Target, a peptidoglycan-binding protein from Gammaproteobacteria (possibly a single domain of it): MVGRKTREALAQAKQAPLVSEATHADNAFFTDLRGRMPGATDAQVAHTLLAAKAEGINGPQQIQAVTVQDGVAFVAGTTPGFRARVDLEQAPTLQESTRQVDQHNQQREQGLQQQNLQQDPAQGRGGMAP

Starting minibinder, 77 residues: SRLERIMLIALIFFNPGDPDGVGEVFGYLLSASELDAARRAARKVLRARVPDGARRRRATRVFTRALDRLEAEKARQ

Computed backbone of the complex, before any changes:
């Protein structure tokens, strides 16, 4: 019966990798941010990653600087006006931040697919809406 | 010092293409009781870190305006 809790943990891991895990698409970005924020927990780094992506900063090459002061992370992007600010004390769990990153990535991918459908791929012409 | 570090952070966000970046840093990190000391720290940091006179004058205007707005907001509360 001890195996139930272990099995539940394994099922959660199979559902989606965390950003801190090498199989996650944003793991390289997470790892770079962690190196820039040595005092932050993995949950706080993931929260910062989400905030950066929400502001259009999608990878390490788009970061000008990351600073942490008084429990607040500030991310400056290489493009003017691209910046993120996050209160590290309000960071959700690593699991919840990963879920929100995955949701963000899916919404971005869906937007790109909508653009492709507007170019009228041959197979999708029958639909009036979405 | 902490206030000087805050000014260095704000300087990272000082950009003509993003006029609100400095004010956001100040609003999030500074309290009303710190504003006099913050003005002194700003002058010190901008003099030490921004050697180009035209850029330094622009940064001074932006920093000063941001601190003035924050002071006015806190005084109305």
């Amino acid at each position: 019966m001890v195996g139930r809790k272990t099995r539940e943990a394994l099922a959660q891991a199979k559902q989606a990798p965390l950003v801190s895990e090498a199989t996650h698409a944003d793991n390289a970005f997470f790892t770079d941010l962690r190196g820039r924020m040595p005092g932050a927990t993995d949950a706080q780094v993931a929260h910062t990653l989400l905030a950066a992506k929400a502001e259009g900063i999608n990878g390490p090459q788009q970061i000008q600087a990351v600073t942490v002061q008084d429990g607040v992370a500030f991310v400056a992007g290489t493009t003017p006006g691209f910046r993120a600010r996050v209160d590290l004390e309000q960071a959700p769990t690593l699991q919840e931040s990963t879920r929100q990153v995955d949701q963000h990535n899916q919404q971005r991918e869906q937007g790109l697919q909508q653009q492709n459908l507007q170019q009228d791929p041959a197979q999708g012409r029958g639909g009036m809406a979405p | 010092s902490r206030l000087e570090r805050i000014m260095l952070i704000a300087l990272i966000f000082f950009n003509p293409g993003d006029p609100d970046g400095v004010g956001e840093v100040f609003g999030y990190l500074l309290s009303a009781s710190e504003l006099d000391a913050a003005r002194r720290a700003a002058r010190k940091v901008l003099r030490a870190r921004v050697p180009d006179g035209a850029r330094r004058r622009r940064a001074t205007r932006v920093f000063t305006r941001a601190l003035d707005r924050l002071e006015a907001e806190k005084a109305r509360q």

The site lay across the target's β-strands and adjoining loops. There, Ala65, Val72, Phe74 and Ala76 formed a nonpolar patch, bordered by Thr67, Gln69 and the charged Asp70, Arg83, Arg85 and Asp87. The binder covered it with its first two helices and the loop between them. All structures and binding effects described here were computed, and none was measured. Each design was made from the best one so far, called the parent, and compared with it.

The first design made the change Tyr28→Arg in binder helix 2, where the tyrosine lay against target Val72 and Arg85 and hydrogen-bonded to Asp87. This was predicted to destabilize the complex and was not kept. The arginine reached target Phe74 and formed a salt bridge with Asp87, but its positive charge sat close to Arg85, which may have outweighed those gains.

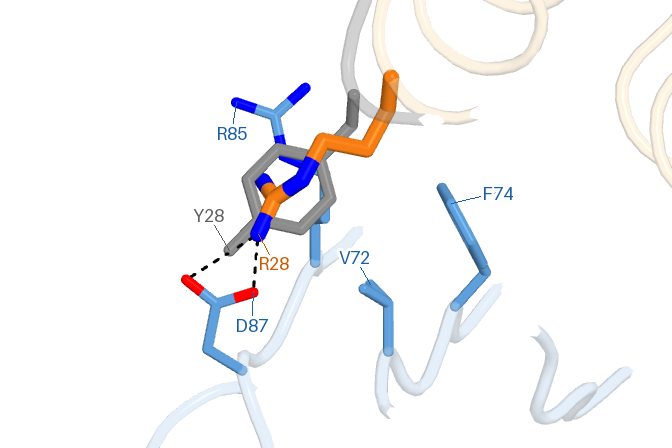
Tyr28→Arg, with the old side chain in gray, the new one in orange, and target Val72, Phe74, Arg85 and Asp87 in blue. Throughout, dashed lines are the polar contacts of just the one model drawn; some don't hold up in repeat predictions, and the text doesn't count them.

Val25→Ile added a methyl group to a helix 2 residue that rested on target Phe74. The predicted destabilization was large, and the binder could no longer be placed reliably. Space against the aromatic ring may have been too tight for a bigger side chain.

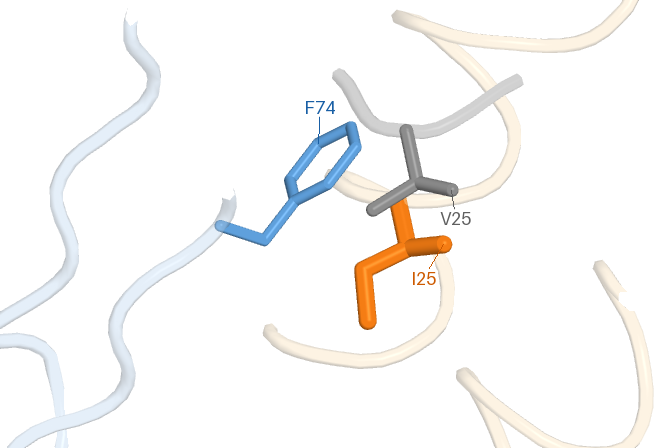
Val25→Ile beside target Phe74.

Phe13→Val + Tyr28→Ser + Leu29→Phe altered both interface helices. Binder Phe13 had touched target Phe74, Val75, Ala76 and Arg83; Tyr28 had met Val72, Arg85 and Asp87; and Leu29 had covered Gln69, Val72 and Phe74. Together the changes were predicted to destabilize the complex greatly, leaving its arrangement uncertain. Removing two rings and adding one elsewhere probably spoiled the fit.

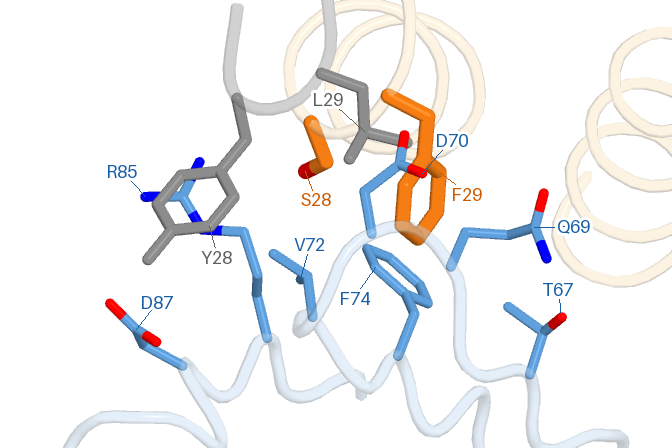
Leu29→Phe and Tyr28→Ser near target Gln69, Val72, Phe74, Arg85 and Asp87.

Next came Arg5→Leu + Asp18→Asn + Glu24→Asp. Binder Arg5 had grazed target Gln69, loop residue Asp18 had touched Gly81 and paired with Arg83, and Glu24 had formed salt bridges with Arg83 and Arg85. The modelled complex was far less stable and had no dependable binding geometry. Neutralizing a partner of target Arg83 was one plausible cause among the three changes.

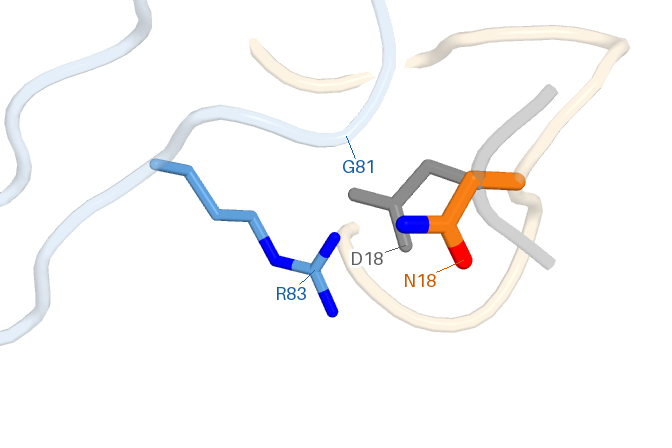
Asp18→Asn with target Gly81 and Arg83.

In Arg2→Ala + Ile6→Gln + Gly21→Gln, the old arginine had formed a salt bridge with target Asp70, while the isoleucine and glycine had brushed Gln69 and Arg83, respectively. Strong destabilization was predicted, with no clear placement of the binder. Losing the charge pair or crowding target Arg83 could each have contributed.

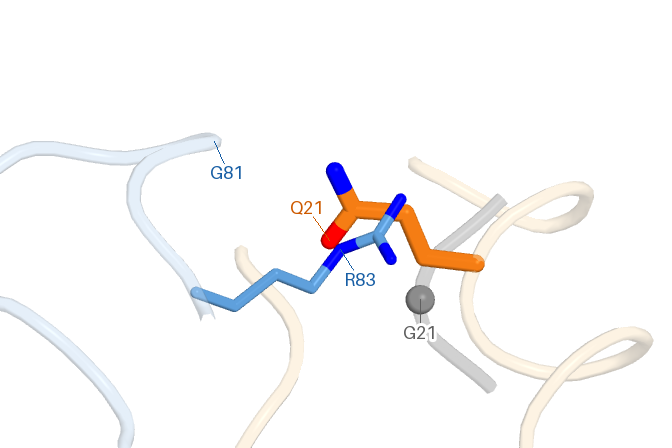
Gly21→Gln laid onto the parent's pose, near target Gly81 and Arg83.

Arg5→Ile + Ile9→Val + Leu29→Gln changed three neighbours of target Gln69. Binder Ile9 had also contacted target Thr67 and Phe74, and Leu29 had contacted Val72 and Phe74. The set was predicted to destabilize the complex severely, and no trustworthy interface emerged. A shorter side chain at position 9 and a polar one at 29 would probably cover the nonpolar patch less well.

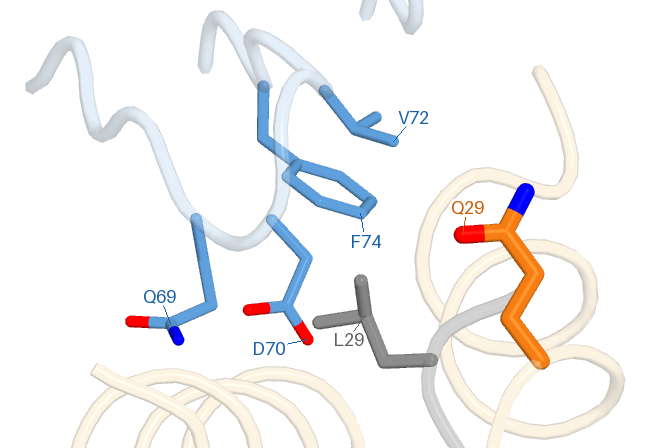
Leu29→Gln laid onto the parent's pose, among target Gln69, Asp70, Val72 and Phe74.

Ile12→Val + Asp18→Ile trimmed the helix 1 residue on target Ala65 and replaced the loop aspartate beside target Gly81 and Arg83. The prediction was a much less stable complex, with the binder's position unresolved. Isoleucine cannot form a salt bridge, which offered one explanation, although thinner packing on Ala65 may also have mattered.

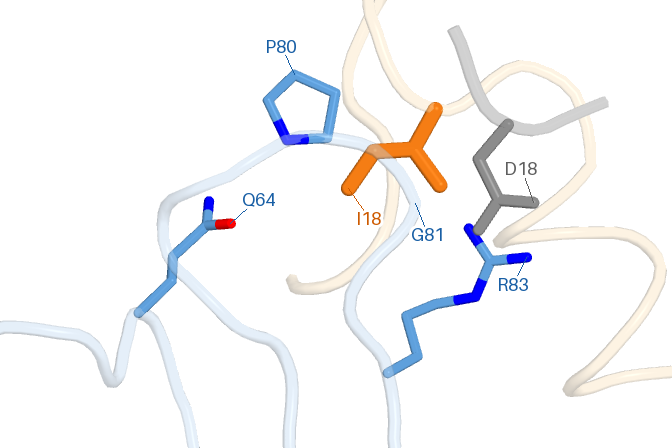
Asp18→Ile near target Gln64, Pro80, Gly81 and Arg83.

Glu24→Asp was then tried alone, shortening the helix 2 acid that bridged target Arg83 and Arg85. It was predicted to stabilize the complex, and this design became the parent. The aspartate kept only the bridge to Arg83, so the contacts did not explain the gain. A shorter side chain might give up less freedom on binding.

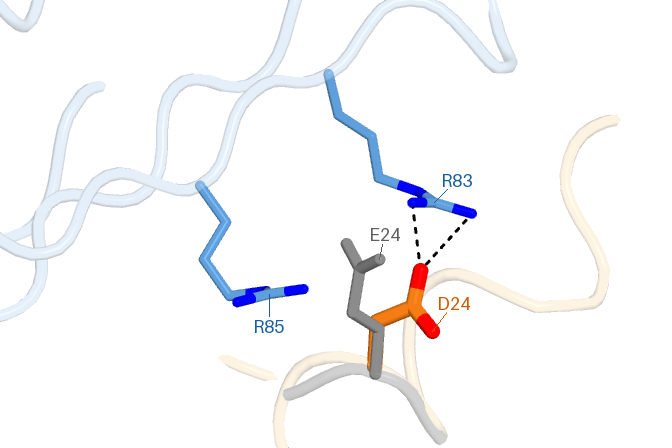
Glu24→Asp with target Arg83 and Arg85.

Phe13→Tyr + Asn15→Lys + Asp20→Arg followed. The phenylalanine had lain over target Phe74 through Ala76 and Arg83, the asparagine against Pro80, and the aspartate just within reach of Arg83. Predicted stability fell sharply, and no binding mode could be assigned with confidence. A hydroxyl in a nonpolar contact and extra positive charge near target Arg83 were both possible costs.

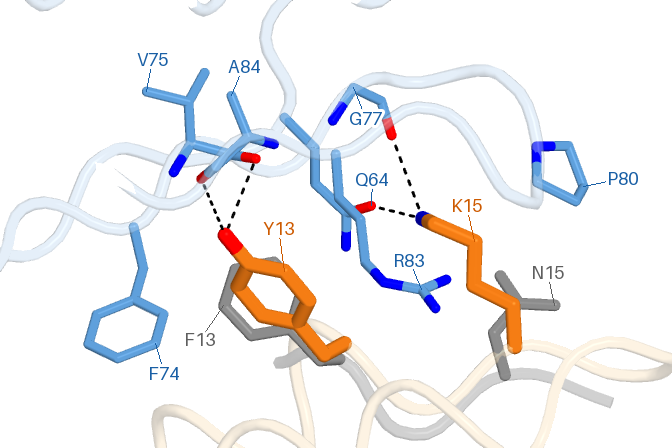
Phe13→Tyr and Asn15→Lys near target Gln64, Phe74, Val75, Pro80 and Arg83.

Arg2→Asn replaced the partner of target Asp70 at the start of binder helix 1. This single change was predicted to destabilize the complex greatly. The asparagine hydrogen-bonded to target Gln69 instead, and that neutral contact apparently could not make up for the salt bridge.

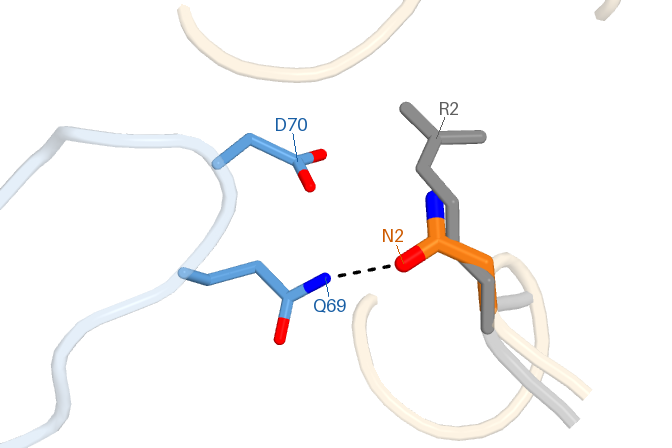
Arg2→Asn beside target Gln69 and Asp70.

Pro16→Ile + Tyr28→Arg changed a proline at the end of helix 1 with no lasting target contact, and a tyrosine that in this parent touched only target Arg85. The pair was predicted to stabilize the complex greatly, and both changes were carried forward. Binder Ile16 reached target Gln64, while Arg28 lay along Val72, Phe74 and the like-charged Arg85 and paired with Asp87. Binder Asp18 traded its packing against target Gly81 for a hydrogen bond to that residue's backbone, and binder Phe13 and Asn15 lost touch with target Val75 and Pro80, respectively. Since Tyr28→Arg alone had been unfavorable in the starting design, the gain may have come from replacing the proline or from the arginine's new setting alongside Ile16 and Asp24.

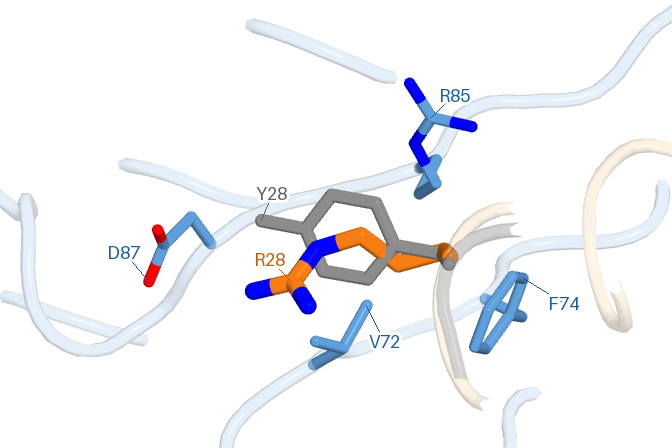
Tyr28→Arg among target Val72, Phe74, Arg85 and Asp87.

Pro19→Val + Leu46→Phe + Ala72→Glu involved binder helices 2, 3 and 4, at positions without persistent target contacts. A more stable complex was predicted, making this the new parent. None of the new residues engaged the target steadily either. An effect on the binder's own fold was possible, but no one change could be credited.

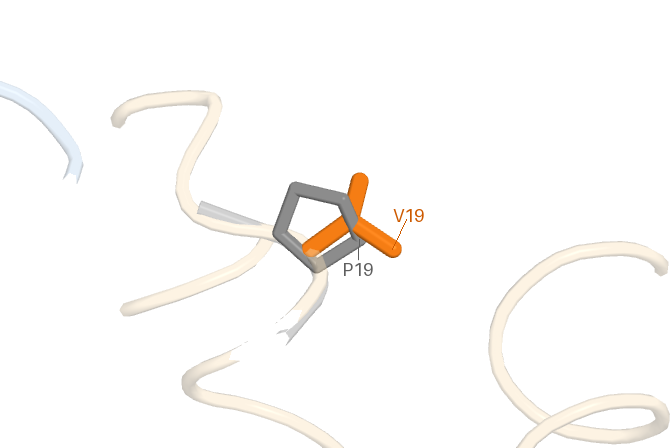
Pro19→Val, with no target residue close enough to draw.

Arg2→Tyr + Asp24→Ile replaced two charged residues, which in this parent formed salt bridges with target Asp70 and Arg85, respectively. The design was predicted to destabilize the complex heavily. Binder Tyr2 found no regular partner, Ile24 merely leaned on target Arg85, and Leu29 lost target Val72. Although binder Arg28 no longer had its charge close to Arg85, losing both ion pairs probably dominated.

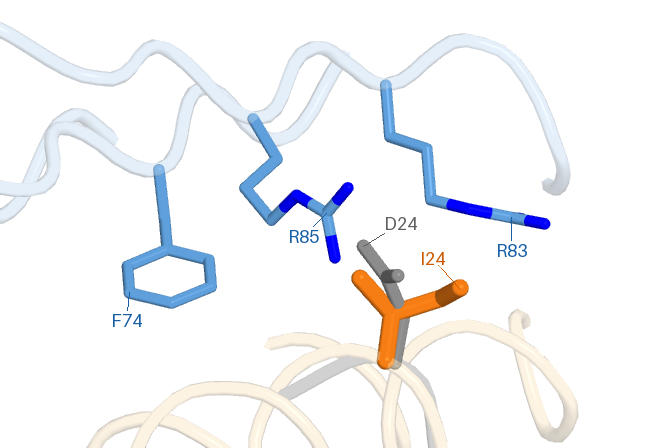
Asp24→Ile with target Phe74, Arg83 and Arg85.

Asp18→Ile was next made by itself. The aspartate now touched target Pro80, hydrogen-bonded to the backbone of Gly81 and paired with Arg83. A large loss of stability was predicted, and the binder had no reliable position. The loop seemed to depend on polar interactions that a hydrocarbon side chain could not supply.

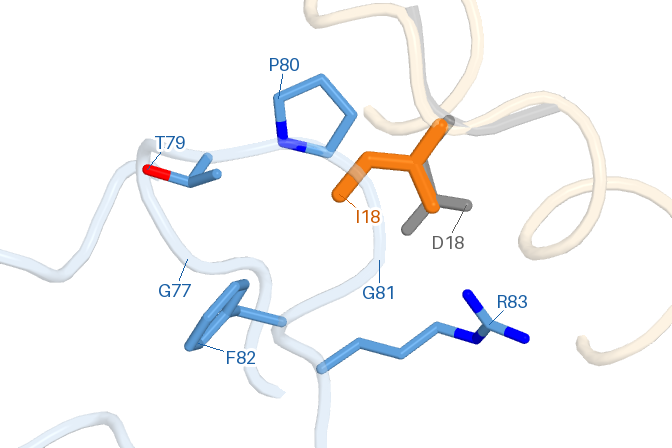
Asp18→Ile laid onto the parent's pose, near target Pro80, Gly81, Phe82 and Arg83.

Gly17→Asp + Ala66→Ile changed a loop glycine that skimmed target Pro80 and a helix 4 alanine with no steady contact. These were predicted to leave the complex far less stable. Neither new residue held a target contact, so the interface offered little explanation. The loop may have needed glycine's backbone freedom, or the isoleucine may have disturbed the fold.

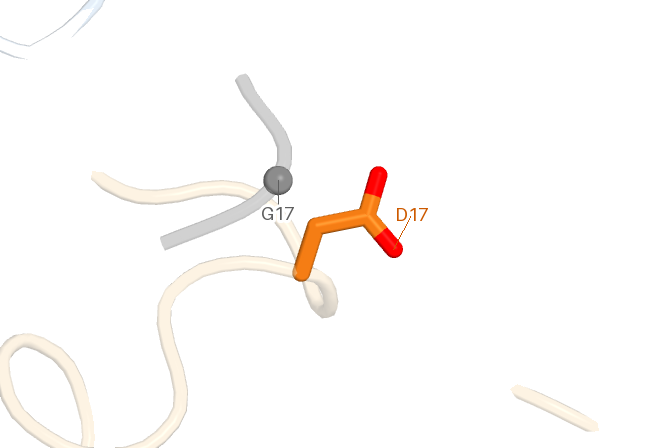
Gly17→Asp, with the parent laid onto the new pose and no target residue close enough to draw.

In Arg2→Glu + Gly21→Met + Arg28→Lys, binder Arg2 had paired with target Asp70, Gly21 had lightly touched Arg83, and Arg28 had spanned Val72, Phe74, Arg85 and Asp87. The calculation predicted major destabilization and gave no well-defined complex. Placing an acid near target Asp70 was a likely cost, though the methionine's bulk and the lysine's shorter reach could not be ruled out.

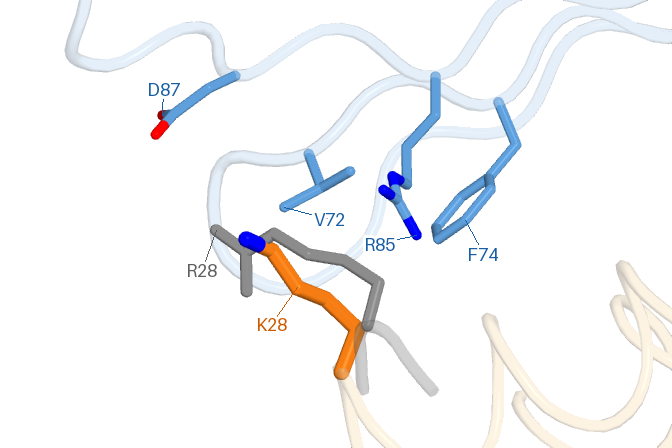
Arg28→Lys near target Val72, Phe74, Arg85 and Asp87.

Ile9→Leu moved the branch point of a helix 1 side chain that sat on target Thr67, Gln69 and Phe74. Predicted stability was about unchanged, and the parent was retained. The leucine kept Thr67 and Phe74 while binder Ile6 took up the contact with Gln69, suggesting some tolerance for nonpolar side chains of equal size.

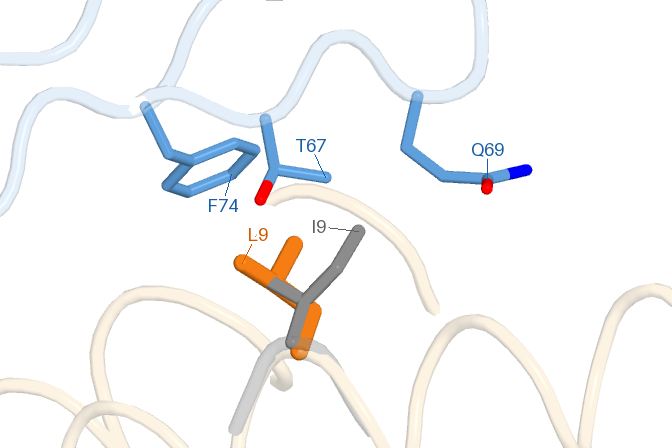
Ile9→Leu with target Thr67, Gln69 and Phe74.

The best design overall carried Pro16→Ile + Pro19→Val + Glu24→Asp + Tyr28→Arg + Leu46→Phe + Ala72→Glu. Its complex was modelled with confidence and predicted to be far more stable than the starting one.

Its sequence: SRLERIMLIALIFFNIGDVDGVGDVFGRLLSASELDAARRAARKVFRARVPDGARRRRATRVFTRALDRLEEEKARQ

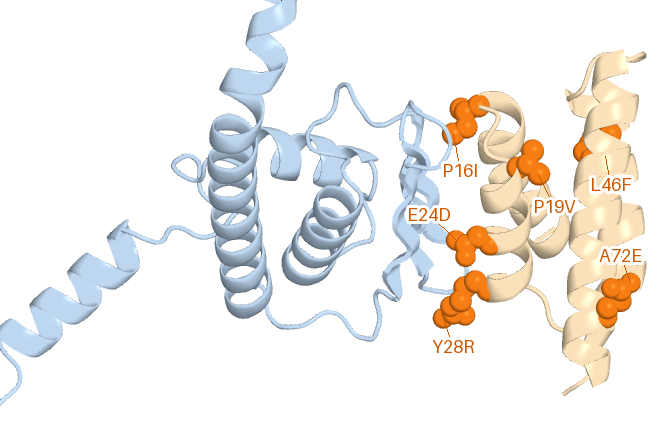
The whole final complex, with the target in pale blue, the binder in pale orange and side chains that differ from the start as orange spheres.

The predictions favored a binder with a closely fitted nonpolar centre: Ile9, Phe13, Val25 and Leu29 around target Phe74, flanked by Ile12 on target Ala65 and Ile16 on target Gln64. Leucine was tolerated at binder position 9, but isoleucine at 25 was strongly disfavored, as were the combinations that shrank central side chains or made them more polar.

Around that centre, they favored complementary charges: binder Arg2 for target Asp70, Asp18 for target Arg83 and the Gly81 backbone, and aspartate over glutamate at position 24 for target Arg83 or Arg85. Binder Arg5 added a hydrogen bond to target Gln69, while Arg28, paired with target Asp87, was favored only in designs that also held Ile16 and Asp24. The changes to avoid on this evidence were those that removed the charge at binder positions 2 or 18 and, less certainly because they came in combinations, those that neutralized position 24 or replaced binder Gly17 or Gly21.